Scientist: The target is a DUF3972 domain-containing protein from Helicobacter, possibly just one domain of it. Our starting binder is a 68-residue minibinder.

Target sequence: MHQLINLDHFSALTNITKEELDSKLIHEYSGEKFIHPIDAINIFLQKIDNQLLAIDMNGNILEPIFLEKTIQTITFFYETLLKNKTEASTDIIQENQLLKNTLVSLQEECQTYQLQIQNLQKEVDKKNEEIEFLQRKYKLMWGKVSNIGGIKD

Starting binder: MEEVLKKLIKFLRKIADKMSEGFDRFPKKPPSDPDGKPFAIEFFFKYYIPNRPRLFALLRMFEEFAKE

The predicted pose of the binder on its target:
């Protein structure tokens, strides 16, 4: 593993401060501080598992910001690990693999959307039937009112 | 390395499962309060759809990465 993660960048992504880190994990080069990707991932996972456990124990759902930040951070870790592994390989291979996997995932999500659209169409059809029923009921009620109150003048 | 990848894969599966549970928990009717929980439909289109394919792509990519 050649590339290290800038400590300031890691802290910004994870909200893990320098004080929370073992000083043995911090490396300094040219006045900047760094952390090995393996160590960064282990520390992040320890923190985030605790946060997820607290969410589960309280019966809460995932907050949108938490989800976006987590995906962003893990994507960064993947890109870092991939660069270390494929330093002798081309960036085009990395991009091709990412696009291929995203395409497959999108195809699967499209199938899920089709099922949801079918269910929503059924719900709309049911509501339209209810509206038609209520409209007939009001029409009949107005007919009764007109007959009863249809005394001329 | 291999241990870290297994932890990442396990964590991503937890997140994916938790996202699926979140859809069923949101109210189906609009809240009267602007700070209320989003509707299940709104949650689905704003959070689930943009993020779930990325999670599964990451999961798939880490699984392939771990095989090497």
């Amino acid at each position: 593993m050649h590339q290290l993660i800038n400590l300031d960048h890691f802290s910004a992504l994870t909200n893990i401060t320098k004080e929370e880190l073992d000083s043995k994990l911090i490396h300094e080069y040219s006045g900047e501080k760094f952390i090995h990707p393996i160590d960064a991932i282990n520390i992040f996972l320890q923190k985030i598992d605790n946060q997820l456990l607290a969410i589960d124990m309280n019966g809460n759902i995932l907050e949108p910001i938490f989800l976006e930040k987590t995906i962003q951070t893990i994507t960064f870790f993947y890109e870092t690990l991939l660069k270390n592994k494929t330093e002798a390989s081309t960036d085009i291979i990395q991009e091709n693999q990412l696009l291929k996997n995203t395409l497959v995932s999108l195809q699967e999500e499209c199938q899920t959307y089709q099922l949801q659209i079918q269910n929503l169409q059924k719900e709309v059809d049911k509501k339209n039937e209810e509206i038609e029923f209520l409209q007939r009921k009001y029409k009949l009620m107005w007919g009764k009112v007109s007959n009863i109150g249809g005394i001329k003048d | 390395m291999e241990e870290v990848l297994k932890k990442l894969i396990k964590f991503l599966r937890k997140i994916a499962d938790k996202m699926s549970e979140g859809f069923d928990r949101f109210p189906k009717k609009p809240p009267s309060d602007p700070d209320g929980k989003p509707f299940a439909i709104e949650f689905f289109f704003k959070y689930y759809i943009p993020n779930r394919p990325r999670l599964f792509a990451l999961l798939r990519m880490f699984e392939e990465f771990a095989k090497e």

What is the site like?

Colleague: It is a largely helical, hydrophobic surface from target I38 to K85, dotted with charges and including a loop at G59 to E63. The binder meets it with two helices. Every structure and every gain, loss or tie here is a computational estimate, not a measurement.

Scientist: Each step edits the best design so far. What does K18→H do in the binder's first helix?

Colleague: Predicted affinity holds steady. Lysine forms a salt bridge with target D56 and rests against L62. Histidine hydrogen-bonds to D56, keeps L62 and adds L52, apparently an even trade.

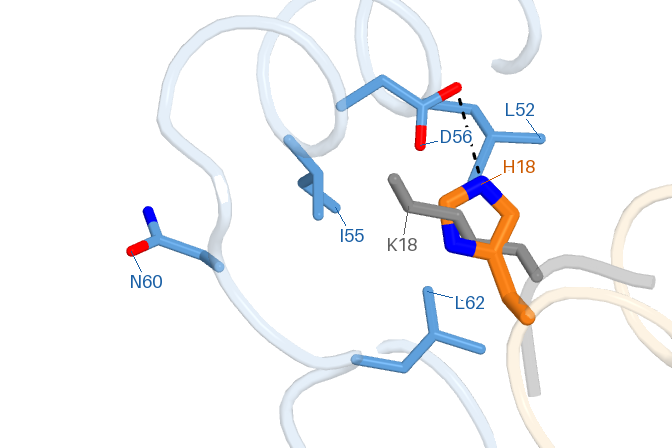
K18→H near target L52, D56 and L62, with the old side chain gray, the new one orange and target residues blue. Only one of the repeated predictions is pictured each time, with dashes for its possible hydrogen bonds; the text counts only contacts that most of the models share.

Scientist: And R25→K, further along that helix?

Colleague: The modelled interaction is about the same. Arginine hydrogen-bonds to the target's G59 backbone and lies against I61, while lysine only grazes G59. Those contacts seem dispensable.

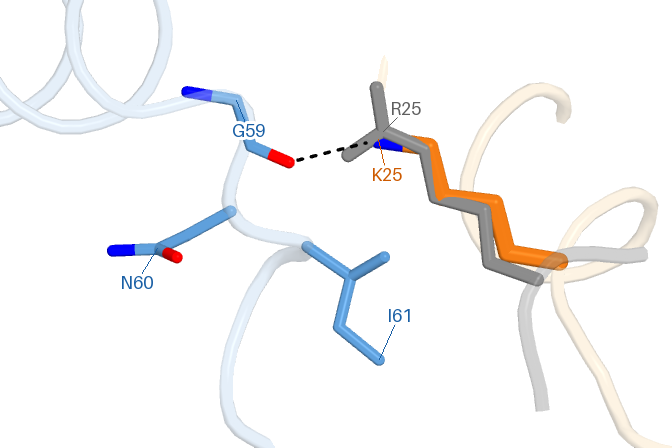
R25→K beside target G59, N60 and I61.

Scientist: What about R25→N/I49→L, one edit in each helix?

Colleague: Again, predicted affinity hardly moves. The short asparagine loses steady contact with the target. Binder I49 leans on target Y113, whereas leucine just brushes it and L106.

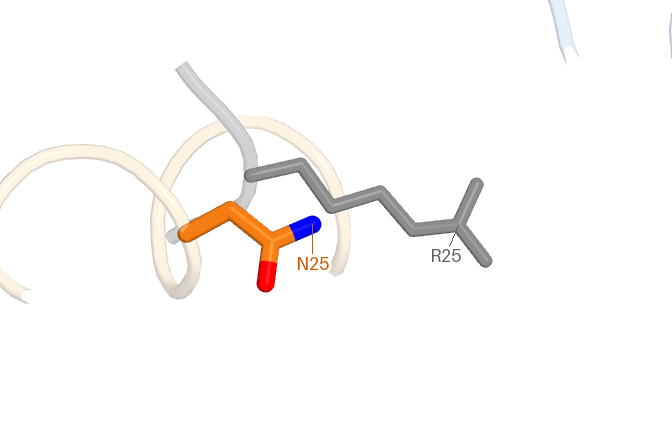
R25→N, with the old binder laid onto the new pose and no target residue near enough to draw.

Scientist: And F44→T/I49→R in the second helix?

Colleague: They leave the modelled interaction level. Both original residues touch target Y113. Threonine has no stable contact and arginine only skims C110 and Y113, while binder Y48 picks up target L62. Packing on Y113 looks optional.

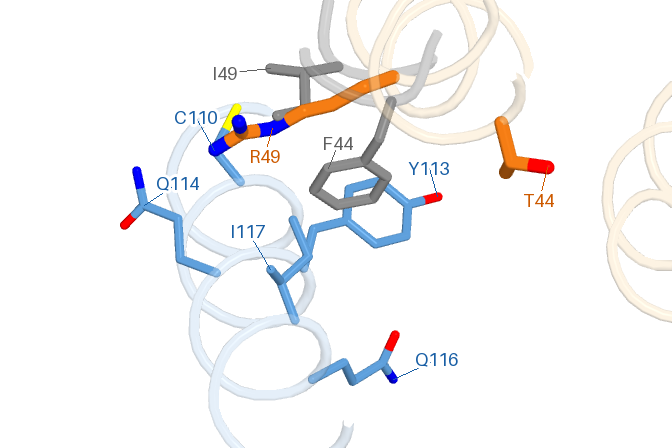
F44→T/I49→R near target C110, Y113 and Q114.

Scientist: How does F26→M fare in the binder's loop?

Colleague: There is no real change in predicted affinity, although methionine gives up the ring's contact with target I61.

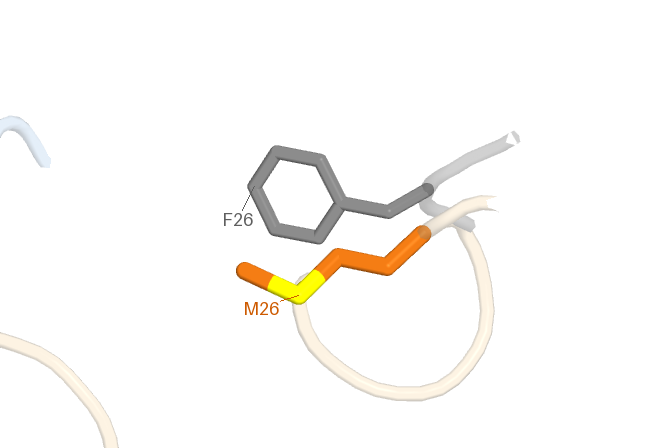
F26→M, with the old binder laid onto the new pose and no target residue within drawing range.

Scientist: What happens with L5→V/M19→I in the first helix?

Colleague: The modelled interaction stays much as it is. Position 5 hardly reaches target L81 either way, and isoleucine takes over methionine's hydrophobic contact with target L67. None of the edits so far is kept.

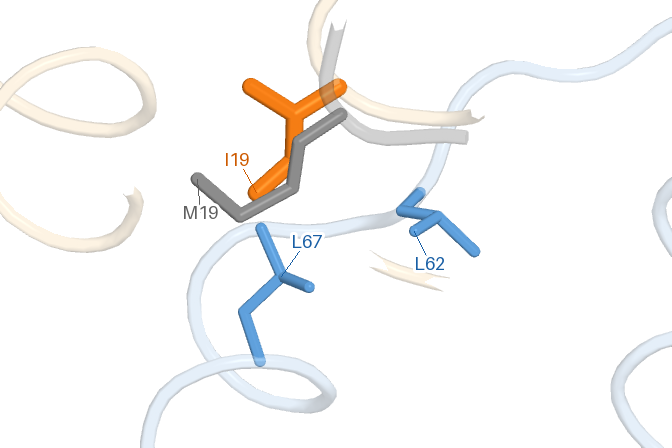
M19→I beside target L62 and L67.

Scientist: And F11→T, in the middle of that helix?

Colleague: Predicted affinity rises, and this becomes the best design so far. Phenylalanine spans target L45, I48, T70 and I74, while threonine reaches only L45 and I48. Lost contacts don't explain a gain, though the bulky ring may crowd this spot.

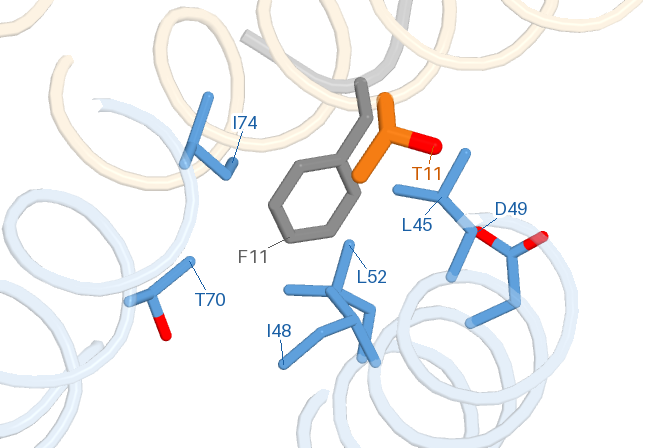
F11→T among target L45, I48, T70 and I74.

Scientist: What comes of N51→L/M61→K in the second helix?

Colleague: The modelled interaction gets stronger, so both are carried forward. Leucine keeps asparagine's contacts with target L67 and I71 and adds P64 and E68. Lysine keeps methionine's contact with target Y78 but drops L98 and N101. Leucine plausibly suits that greasy patch better than a polar amide, but neither edit is tested alone.

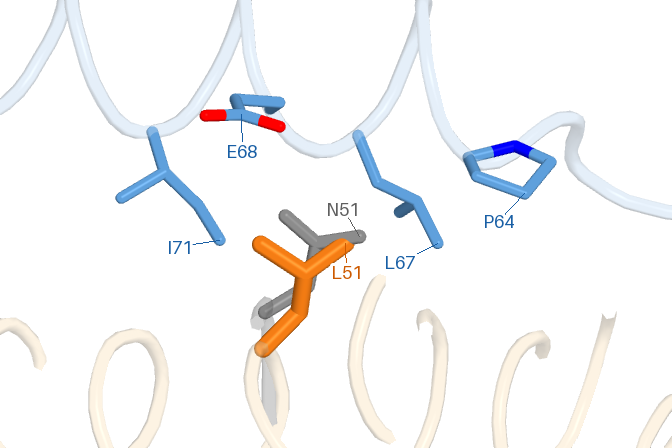
N51→L against target P64, L67, E68 and I71.

Scientist: And L5→K/L58→E, one in each helix?

Colleague: Predicted affinity falls sharply, and the binder cannot be placed with confidence. Binder L5 is marginal to the interface, but L58 nestles against target I71, I74 and T75. Burying a charge there is the likelier cause, though the edits come together.

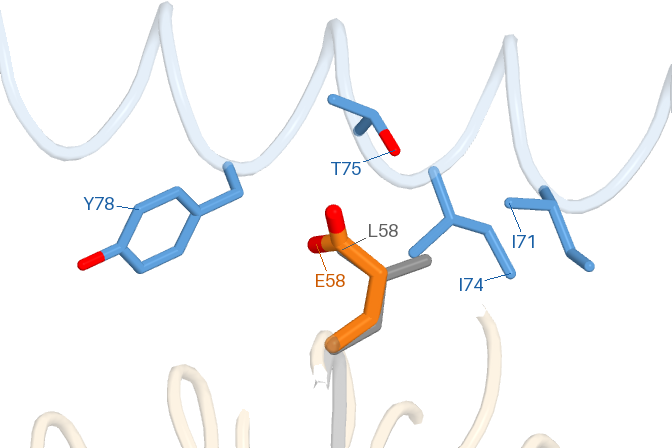
L58→E near target I71, I74, T75 and Y78, with the variant laid onto the earlier design's pose.

Scientist: What does L12→I do in the first helix?

Colleague: Predicted affinity is essentially unchanged, so leucine stays. Both side chains are hydrophobic and equal in size, and both sit against target I74.

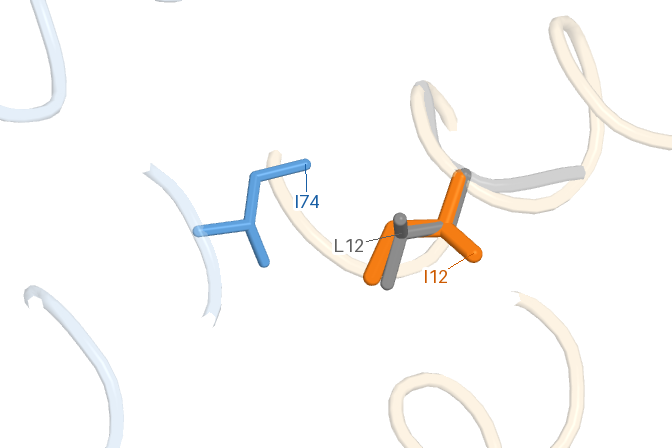
L12→I next to target I74.

Scientist: And L12→V/K61→F?

Colleague: The modelled interaction gets much weaker. The shorter valine scarcely reaches target I74, while phenylalanine touches Y78 as lysine does. Binder L58 shifts from target I71 and T75 toward Y78, and binder L8 loses I74. Either edit could be unsettling the central packing.

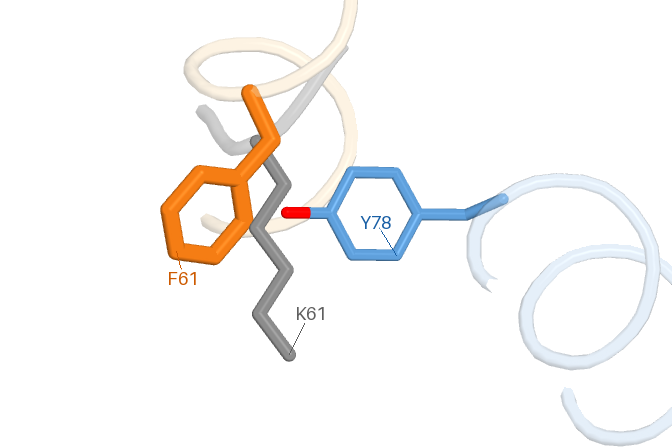
K61→F beside target Y78.

Scientist: How about L12→G/R54→M?

Colleague: Predicted affinity falls. Glycine has no side chain to offer target I74 and tends to destabilize helices. In the second helix, methionine loses arginine's salt bridge to target E68 and most of its contact with I71. Both losses could matter.

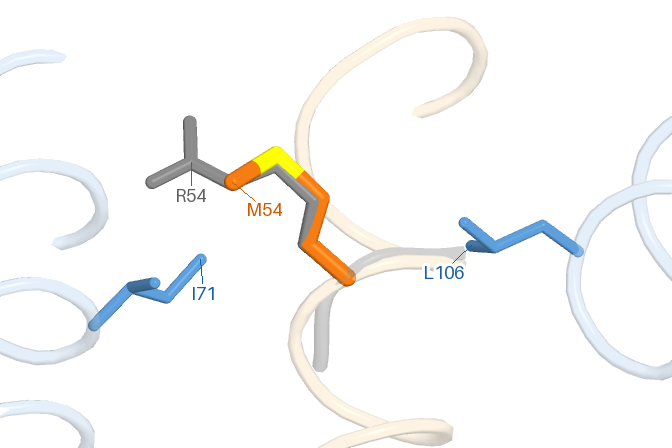
R54→M near target I71 and L106, with the old binder laid onto the new pose.

Scientist: What about F65→R, near the end of the second helix?

Colleague: Here the modelled interaction weakens greatly. Phenylalanine fits among target Y78, L81, L82 and K85, whereas arginine merely grazes Y78 and L82. Binder L12 and L55 lose their contacts too. This single edit suggests the patch needs a large nonpolar group.

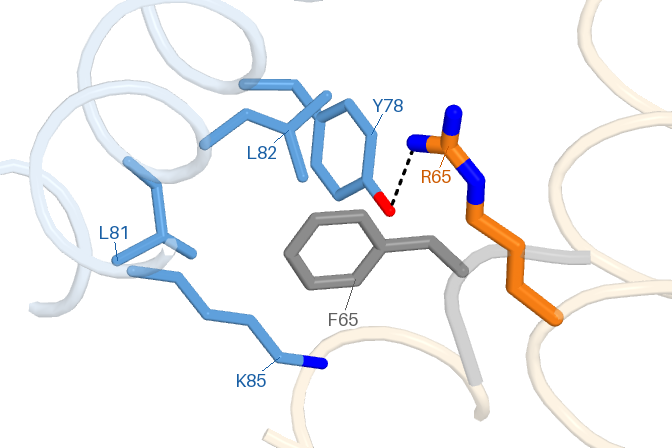
F65→R among target Y78, L81, L82 and K85.

Scientist: And K7→E/Y47→F, one in each helix?

Colleague: It is a tie in predicted affinity, so neither is kept. Glutamate loses lysine's hydrogen bond to target N42 and only brushes L45. Phenylalanine rests on target P64 like tyrosine, so the hydroxyl seems unnecessary.

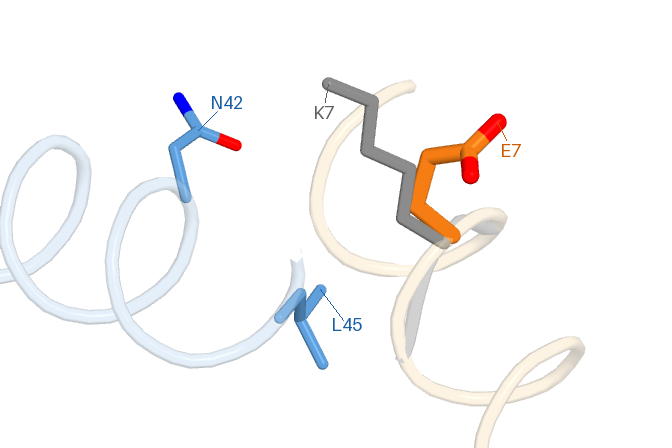
K7→E near target N42 and L45.

Scientist: What do L55→F/F65→V do in the second helix?

Colleague: The modelled interaction gets weaker. Position 55 extends its reach from target I71 to L67 and I74, but valine at 65 keeps only Y78 and K85, losing L81 and L82. That fits a need for bulk at 65, although the new ring at 55 may share the blame.

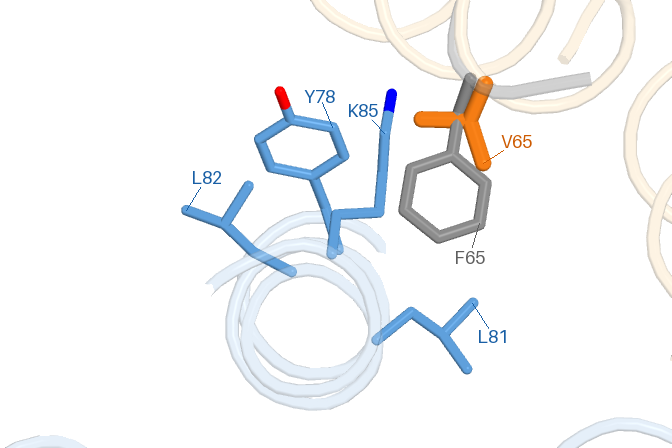
F65→V facing target Y78, L81, L82 and K85.

Scientist: And L8→V/I15→L in the first helix?

Colleague: Predicted affinity goes up, giving a new best design so far. Valine keeps target L45 but lets go of I41 and I74. At 15, isoleucine by now only skims its target neighbours, while leucine settles against L52, L62 and L67. Leucine's different branching may fit better, though the credit belongs to the pair.

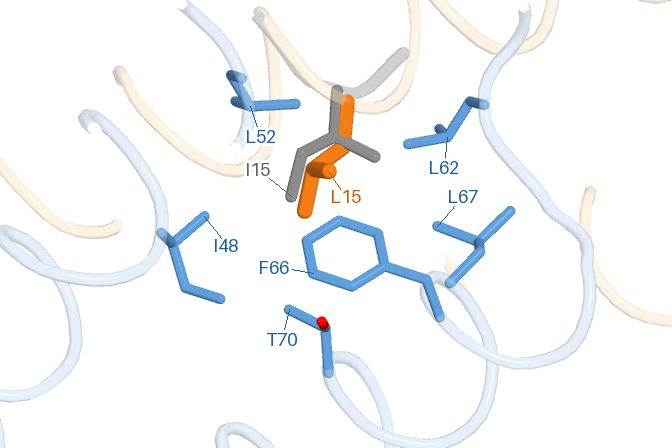
I15→L near target L52, L62 and L67.

Scientist: What about Y47→D/P50→R in the second helix?

Colleague: The modelled interaction strengthens, and both edits are kept. Aspartate stays against target P64, which binder F44 now touches too. Proline makes no lasting contact, whereas arginine forms a salt bridge with target E68. That pairing could explain the gain, as could removing a proline from a helix or the change at 47.

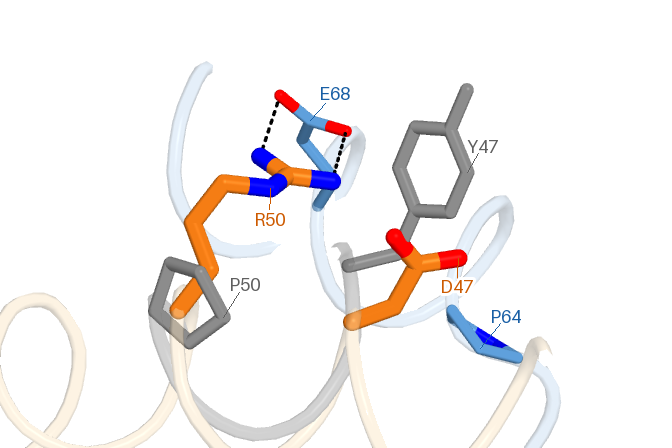
Y47→D/P50→R beside target P64 and E68.

Scientist: And K18→R/R25→K in the first helix?

Colleague: Predicted affinity stays about level, so these are not adopted. Arginine at 18 preserves the salt bridge to target D56 and the contact with L62. Lysine at 25 keeps target I61 but loses the hydrogen bond to G59. Binder E21 no longer sits close to the like-charged D56, with no net benefit.

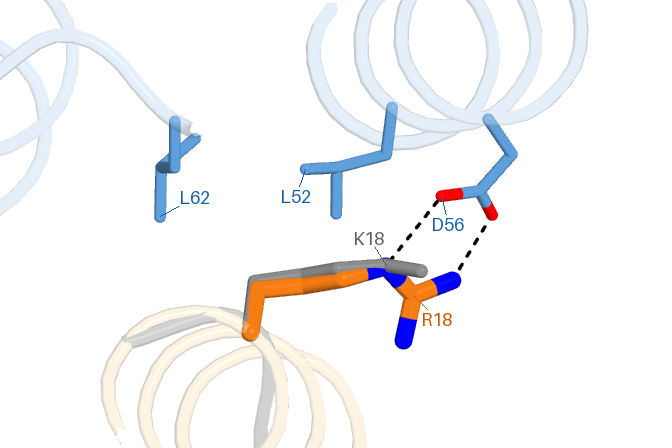
K18→R near target L52, D56 and L62.

Scientist: Which design is best overall?

Colleague: The one carrying L8→V/F11→T/I15→L/Y47→D/P50→R/N51→L/M61→K. Its predicted affinity is far above the start's, and its interface is modelled with confidence.

Final binder: MEEVLKKVIKTLRKLADKMSEGFDRFPKKPPSDPDGKPFAIEFFFKDYIRLRPRLFALLRKFEEFAKE

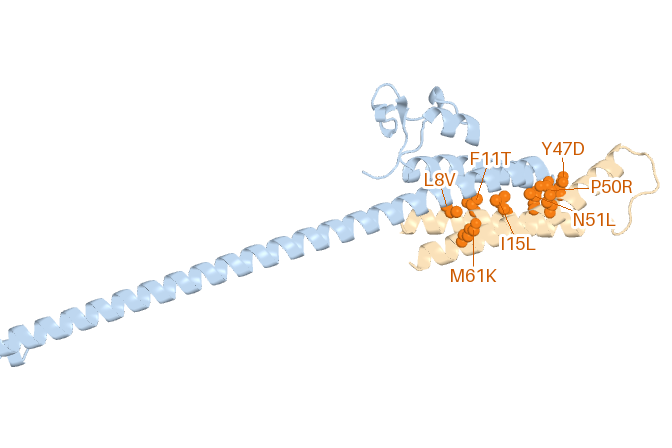
The final complex, with the target pale blue, the binder pale orange and side chains that differ from the start as orange spheres.

Scientist: So what does this target want from a binder?

Colleague: The predictions favor a well-fitted hydrophobic core. Single edits give the clearest evidence: phenylalanine over arginine at binder 65, against target Y78, L81 and L82, and threonine over phenylalanine at 11, by target L45. Paired edits point to leucine at 15 for target L52, L62 and L67, at 51 for P64 to I71, and at 58 for I71 to T75. Leucine or isoleucine at 12 covers target I74.

Around that core, the favored design offers positive side chains to target acids: K14 to D49, K18 to D56, and R50 and R54 to E68. Histidine or arginine also serves at 18, and binder positions 25, 26 and 49 tolerate change. The predictions argue against charge at 65 and probably 58, and, less directly, against shrinking 12 or 65. They also caution against chasing contacts for their own sake, since a smaller side chain can be the better fit.